The binder covered a patch of β-strands and adjoining loops, mostly near the N-terminus of a STAS/SEC14 domain-containing protein from Sphingomonas. This surface was largely nonpolar, with acidic side chains interspersed. The binder was a nanobody (VHH), numbered here sequentially rather than by an antibody scheme. All structures were modeled, and every effect on binding is a prediction drawn from them, not a measurement.

Target sequence: MTLIPIADDPAFAAGIDPATRRLDFALFGHWDLPTVTRFETAIRATVARLPSLGIRPGDQVALFDTTRFTVQSPDVLAALGRIASDPRVTSRRIALVLASALLRMQAKRAMPHLAFFDSRDAALGWLAGNEPPPA

Starting nanobody sequence: QVQLQESGGGLVQAGGSLRLSCAASGRDLDDIVLGWFRQAPGKEREFVAAINWDGDFTNYADSVKGRFTISRDNAKNTVYLQMNSLKPEDTAVYYCAARRFLVRAGDYEYWGQGTQVTVSS

In the starting model, the nanobody's CDR2 residues N52 and F57 lay along the target strand from P5 to D8. In CDR3, R99 formed a salt bridge with target D8, F101 and L102 covered the area around target L3 and A13, and R104 rested against target F28. Each variant was compared with the working design, the best sequence up to that point.

## Variant 1: F57I

F57I, in CDR2, was predicted to boost binding and became the working design. The phenylalanine had lain against target I6, A7 and D8. Isoleucine kept these contacts and added P5, while binder F101 gained target G15. A compact, branched side chain may have suited this strand better than a flat ring.

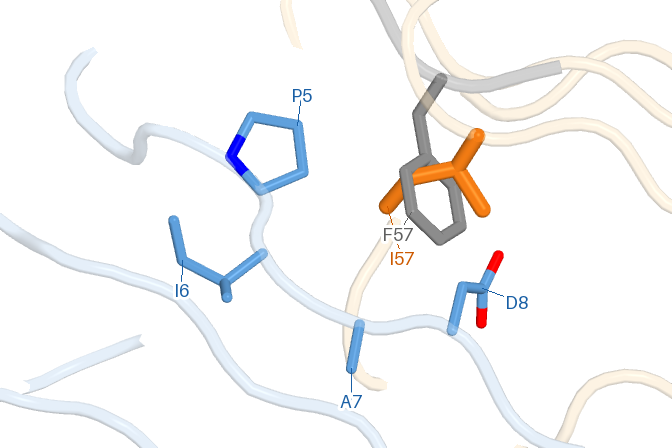
F57I beside target P5, I6, A7 and D8, with the old side chain in gray, the new one in orange and target residues in blue. The close-ups each come from a single predicted structure, whose polar contacts are dashed; the description keeps to bonds found in a majority of the models.

## Variant 2: N59Y

The CDR2 mutation N59Y was predicted to diminish binding and was discarded. Asparagine had only grazed target D8, whereas tyrosine pressed against it and formed a hydrogen bond. Binder F101, however, lost target G15, so the added bulk may have disturbed the fit nearby.

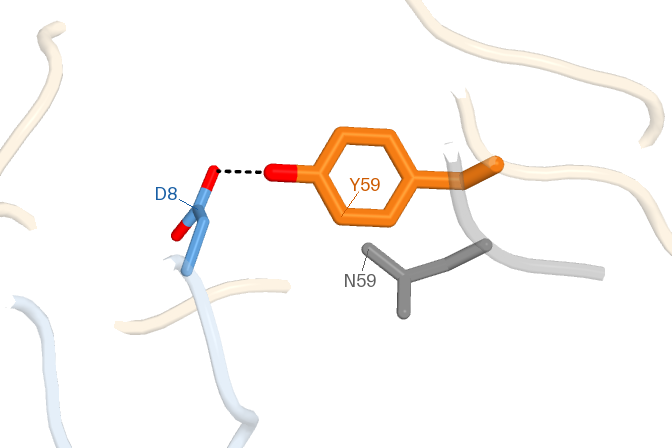
N59Y and target D8.

## Variant 3: F101Y

F101Y, in CDR3, was predicted to diminish binding sharply and was dropped. Phenylalanine had nestled among target L3, P5, D8, A13, A14 and G15, but the tyrosine variant could not be placed reliably. The added hydroxyl probably lacked room or a polar partner in this mostly nonpolar site.

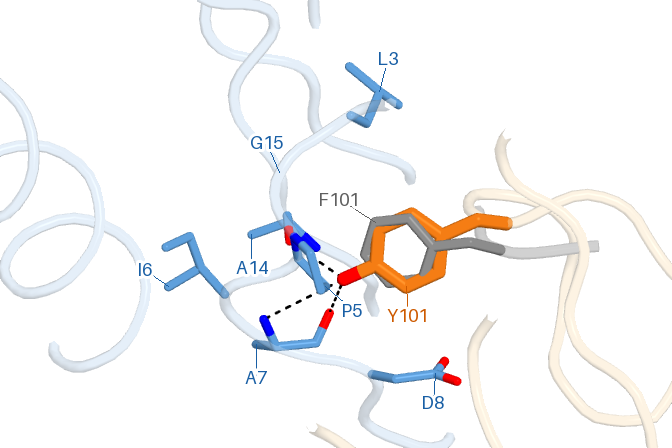
F101Y among target L3, P5, D8, A14 and G15.

## Variant 4: I57F/V103T

Predicted binding was essentially unchanged by I57F/V103T, and the working design stood. The restored phenylalanine kept target I6 and A7 but gave up P5 and D8. In CDR3, threonine brushed target F28 and R68 as valine had, and also D8. This variant alone could not separate the two effects.

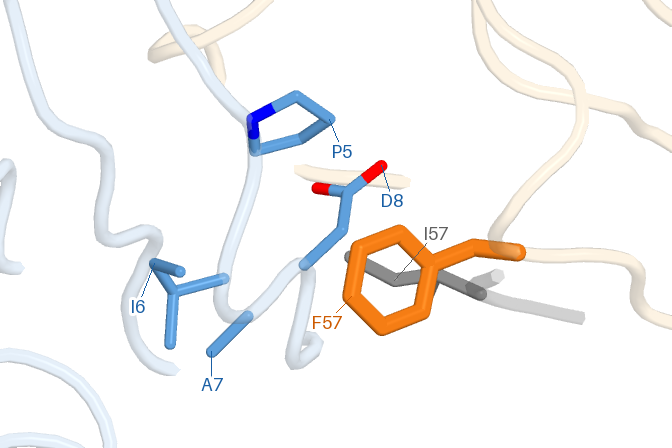
I57F along target P5, I6, A7 and D8.

## Variant 5: R99F

With R99F in CDR3, binding was predicted to diminish greatly, and arginine was retained. Its salt bridge with target D8 was impossible for phenylalanine, and no dependable binding mode emerged. The charge pair probably helped anchor the nanobody.

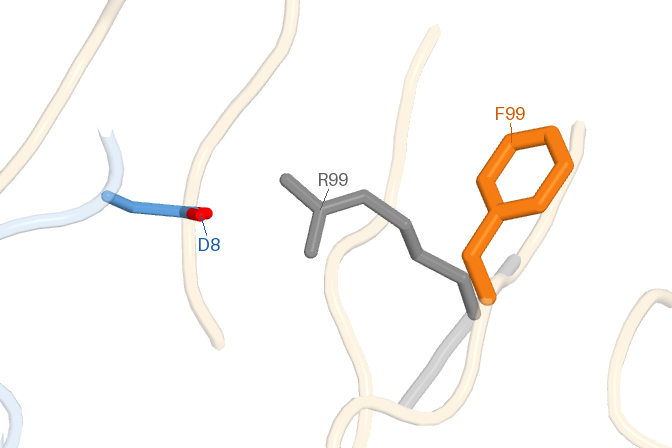
R99F near target D8, with the variant laid onto the earlier design's pose.

## Variant 6: D30S/L102P

D30S/L102P was predicted to diminish binding and was set aside. In CDR1, serine loosened the aspartate's contact with target M1. In CDR3, leucine had covered target L3, A13, D24 and A26, whereas proline merely skimmed L3, A13, A26 and F28. Binder D54 also lost target P5, and binder F101 lost G15. Proline's short reach and rigid backbone were plausible causes, though D30S may have contributed.

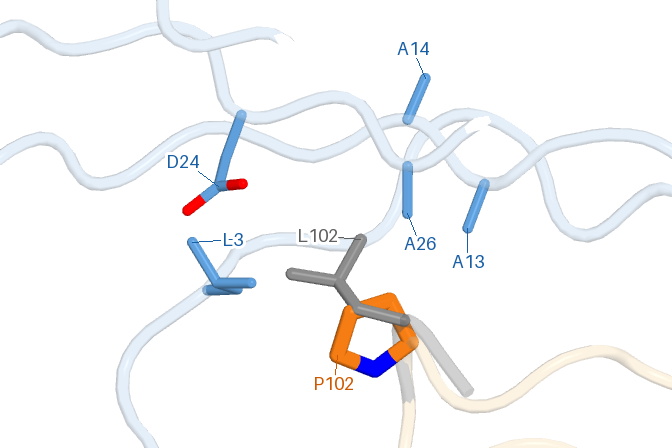
L102P facing target L3, A13, D24 and A26.

## Variant 7: I57S

I57S was predicted to diminish binding severely, so isoleucine stayed. It had spanned target P5 to D8, and with serine the model no longer settled on a trustworthy complex. Since both isoleucine and phenylalanine supported an interface, the position seemed to need a sizable nonpolar side chain.

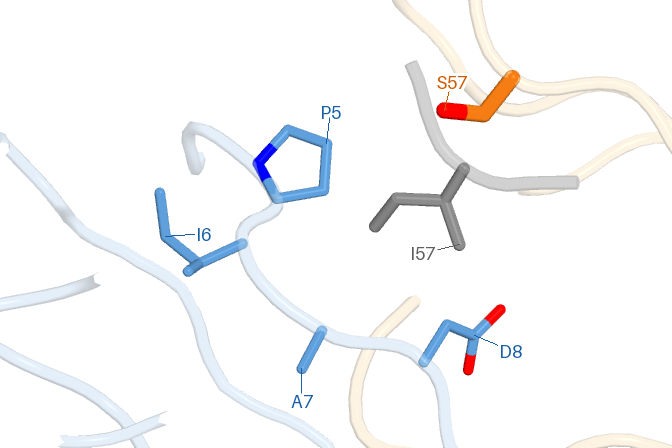
I57S beside target P5, I6, A7 and D8.

## Variant 8: N52P/R99L

The pair N52P/R99L was predicted to diminish binding markedly and was not kept. Binder N52 had hydrogen-bonded to target D8, alongside the salt bridge from R99. Neither replacement could supply those interactions, and the variant's placement was uncertain. The result echoed R99F, although the proline's share was unknown.

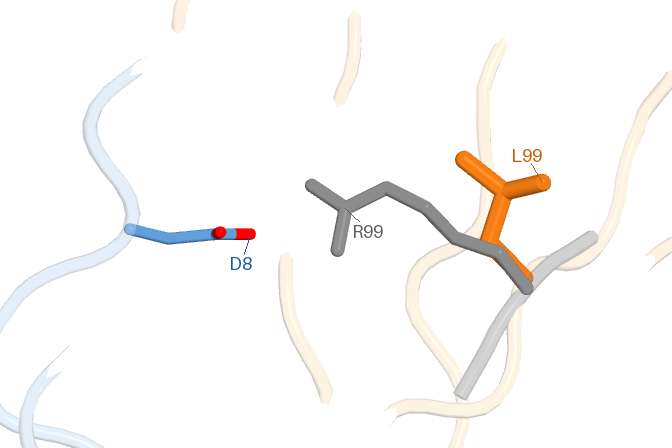
R99L near target D8, with the variant laid onto the earlier design's pose.

## Variant 9: R104E

R104E, in CDR3, left predicted binding about level and was not adopted. Glutamate lay against target F28 just as arginine had. Tolerance of a charge reversal suggested that this contact relied on the aliphatic stem common to both side chains.

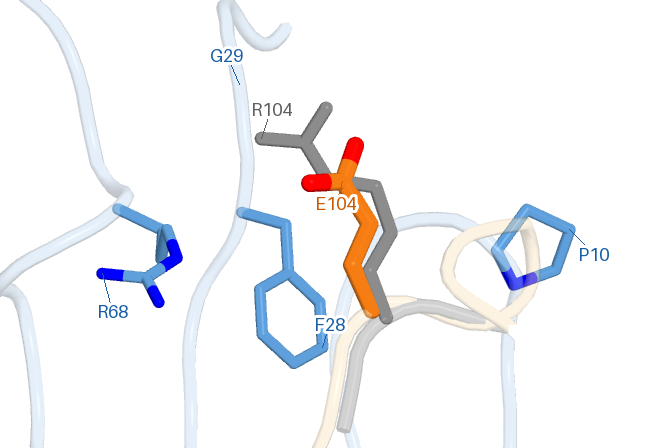
R104E with target P10, F28, G29 and R68.

## Variant 10: V103T

On its own, V103T was predicted to boost binding, and it joined the working design. Threonine, like valine, made only glancing contact with target F28 and R68, but the backbone of neighboring binder L102 gained a hydrogen bond to R68. The more polar residue may have favored a slightly different loop conformation. In variant 4, the return to F57 had presumably offset this benefit.

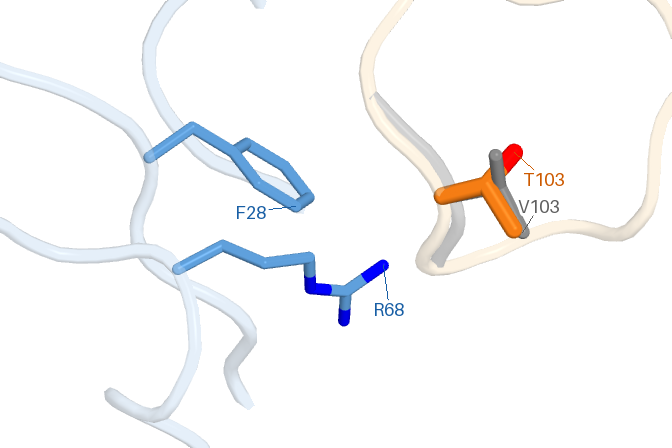
V103T near target F28 and R68.

## Variant 11: R99A/R104H

R99A/R104H was predicted to diminish binding steeply and was discarded. The binder's arginines had paired with target D8 and leaned on target F28, and without them no credible arrangement was found. Because position 104 had tolerated glutamate, the missing salt bridge was the likelier cause, though histidine was not tested alone.

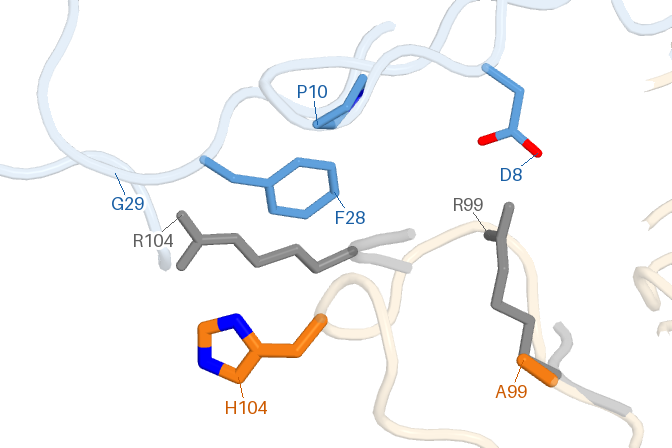
R99A/R104H with target D8, P10, F28 and G29, the variant laid onto the earlier design's pose.

## Variant 12: D31N/F101V

For D31N/F101V, binding was predicted to diminish substantially, and neither mutation was kept. Binder D31, in CDR1, had scarcely reached target T2, whereas F101 had filled the site bounded by target L3, P5, D8 and A13 to G15. The variant could not be positioned with confidence. Valine was probably too small to replace the ring, although D31N could not be excluded.

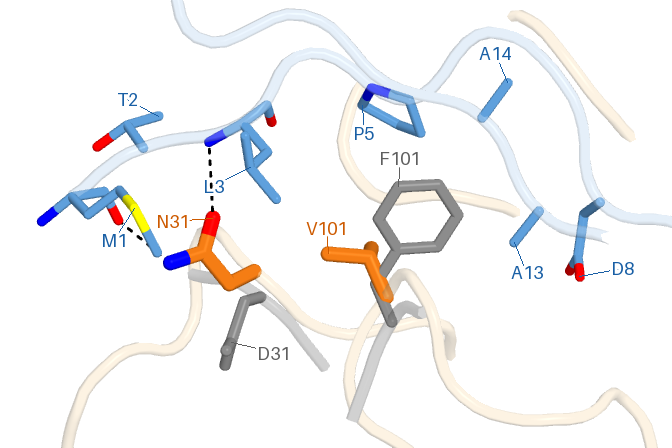
D31N/F101V with target T2, L3, P5, D8, A13 and A14.

## Variant 13: L102M/A105V

Together, the CDR3 mutations L102M/A105V were predicted to boost binding, and both were carried forward. Methionine preserved leucine's contacts with target L3, A13, D24 and A26 and the backbone hydrogen bond to R68, and it also reached F25. Alanine had only brushed target D9 and P10, while valine sat firmly against D8 and P10. Either the longer reach or the added nonpolar bulk could have helped.

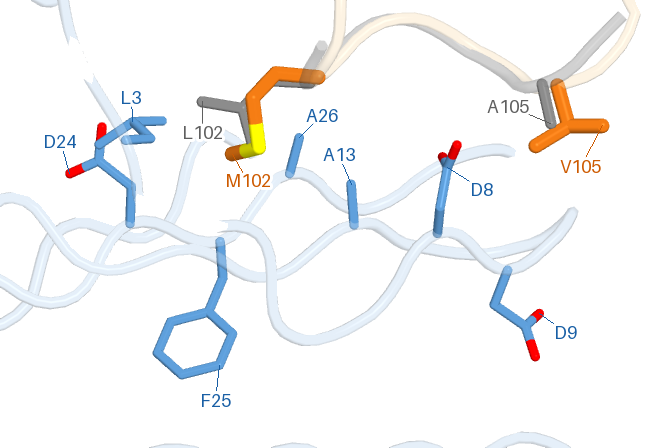
L102M/A105V against target L3, D8, D9, A13, D24, F25 and A26.

## Variant 14: N52H/D54I

In CDR2, N52H/D54I was predicted to boost binding and entered the working design. Asparagine had by then rested only on target P5. Histidine contacted both P5 and D8 and hydrogen-bonded to D8, although binder I57 lost that residue. At position 54, a firm contact with target P5 gave way to light ones with T2, L3 and P5. The hydrogen bond and the removal of a negative charge near an acidic strand were both plausible contributors.

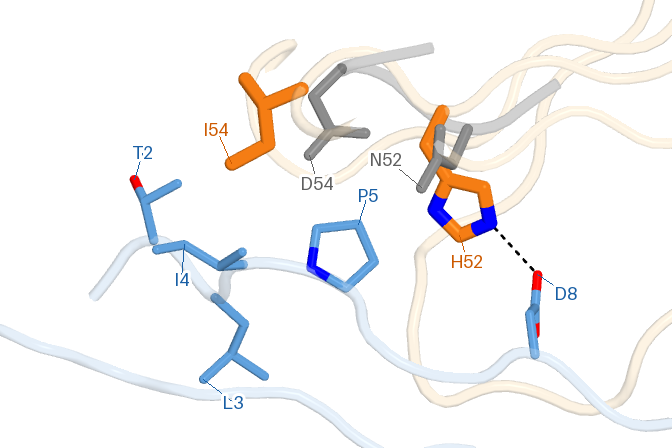
N52H/D54I along target T2, L3, P5 and D8.

## Variant 15: F101L

F101L was predicted to diminish binding, and phenylalanine remained. Leucine held on to target L3 but lost P5, D8, A13, A14 and G15. Nonpolar character alone seemed insufficient where the broad ring had spanned adjacent strands.

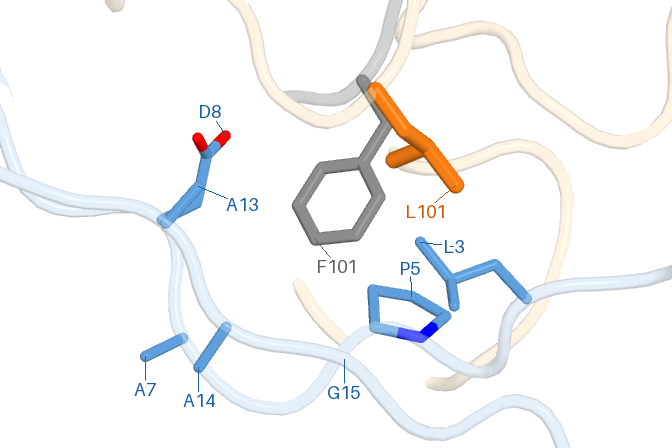
F101L among target L3, P5, D8, A13, A14 and G15.

## Variant 16: V33H/R99N

V33H/R99N was predicted to diminish binding drastically and was dropped. Binder V33, in CDR1, had lain at the fringe of target D8, next to the R99 salt bridge, and the variant yielded no reliable complex. A shorter, neutral polar residue apparently could not stand in for arginine, though histidine may have added to the loss.

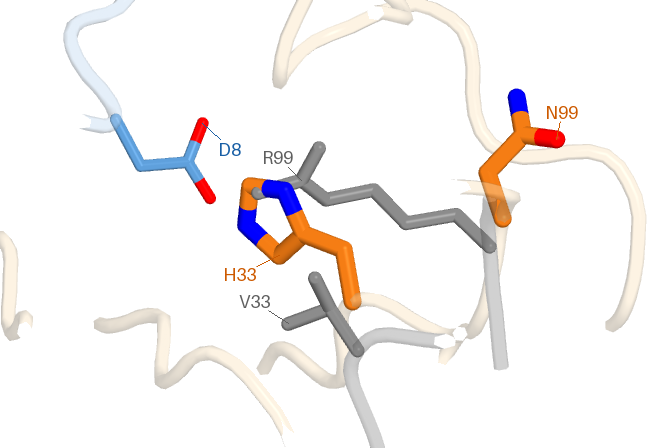
V33H/R99N near target D8.

## Variant 17: F101L/T103Y

Combining F101L/T103Y was predicted to diminish binding heavily, leaving the working design in place. Of the ring's contacts, leucine kept only target L3 and P5. Tyrosine skimmed target F28 and R68 as threonine had, and lost a faint contact with D8. The decline exceeded that for F101L alone, implying a further cost from tyrosine that the contacts did not explain.

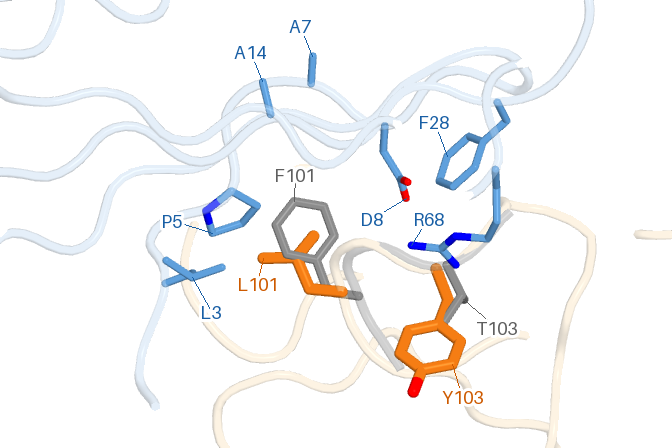
F101L/T103Y with target L3, P5, D8, A14, F28 and R68.

## Variant 18: D30I/V33A

The CDR1 pair D30I/V33A was predicted to diminish binding and was not adopted. Isoleucine firmed up the aspartate's slight contact with target T2, and binder I54 gained target I4, while alanine lost valine's light touch on target D8. The contacts offered no clear explanation, although V33 may have supported neighboring binder residues.

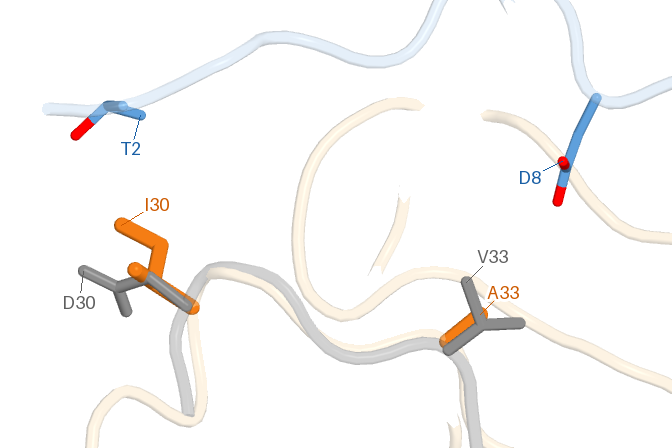
D30I/V33A with target T2 and D8.

## The final design and the target's preferences

The best design was variant 14, which carried N52H/D54I/F57I/L102M/V103T/A105V. It had a confidently modeled interface and was predicted to bind far better than the starting nanobody.

Final nanobody sequence: QVQLQESGGGLVQAGGSLRLSCAASGRDLDDIVLGWFRQAPGKEREFVAAIHWIGDITNYADSVKGRFTISRDNAKNTVYLQMNSLKPEDTAVYYCAARRFMTRVGDYEYWGQGTQVTVSS

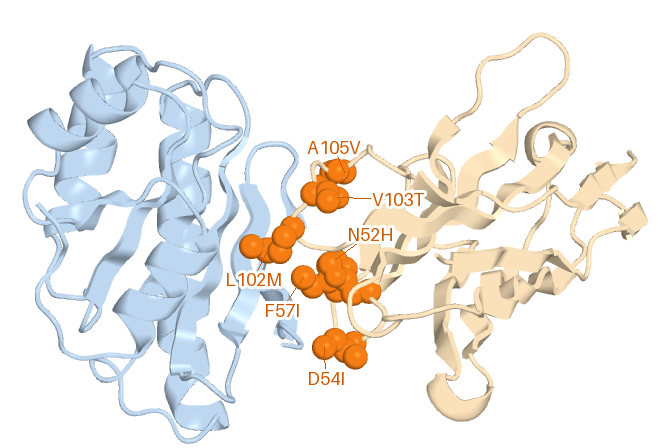
The final complex, with the target in pale blue, the binder in pale orange and the side chains that differ from the start as orange spheres.

The predictions favored a binder that met target D8 with polar partners and covered the surrounding strands with closely fitting nonpolar side chains. Arginine at binder position 99 supplied the salt bridge, and every variant lacking it lost a reliable placement. Histidine at 52, introduced with I54, added a hydrogen bond to the same aspartate. Phenylalanine at 101 best fitted the site around target L3, P5 and A13 to G15, and isoleucine at 57 best followed target P5 to A7. Methionine at 102 and valine at 105, favored as a pair, extended coverage to target D24 to A26 and D8 to P10, respectively. Threonine at 103 appeared to help the adjacent backbone engage target R68, while position 104 accepted either charge against target F28.

The predictions argued against replacing binder R99, shrinking or hydroxylating F101, placing serine at 57 or tyrosine at 59, and probably against proline at 102 or tyrosine at 103. Extra contacts from position 59 or CDR1 brought no predicted gain in the variants tried, so the models favored preserving the salt bridge and the nonpolar fit around it over simply enlarging the interface.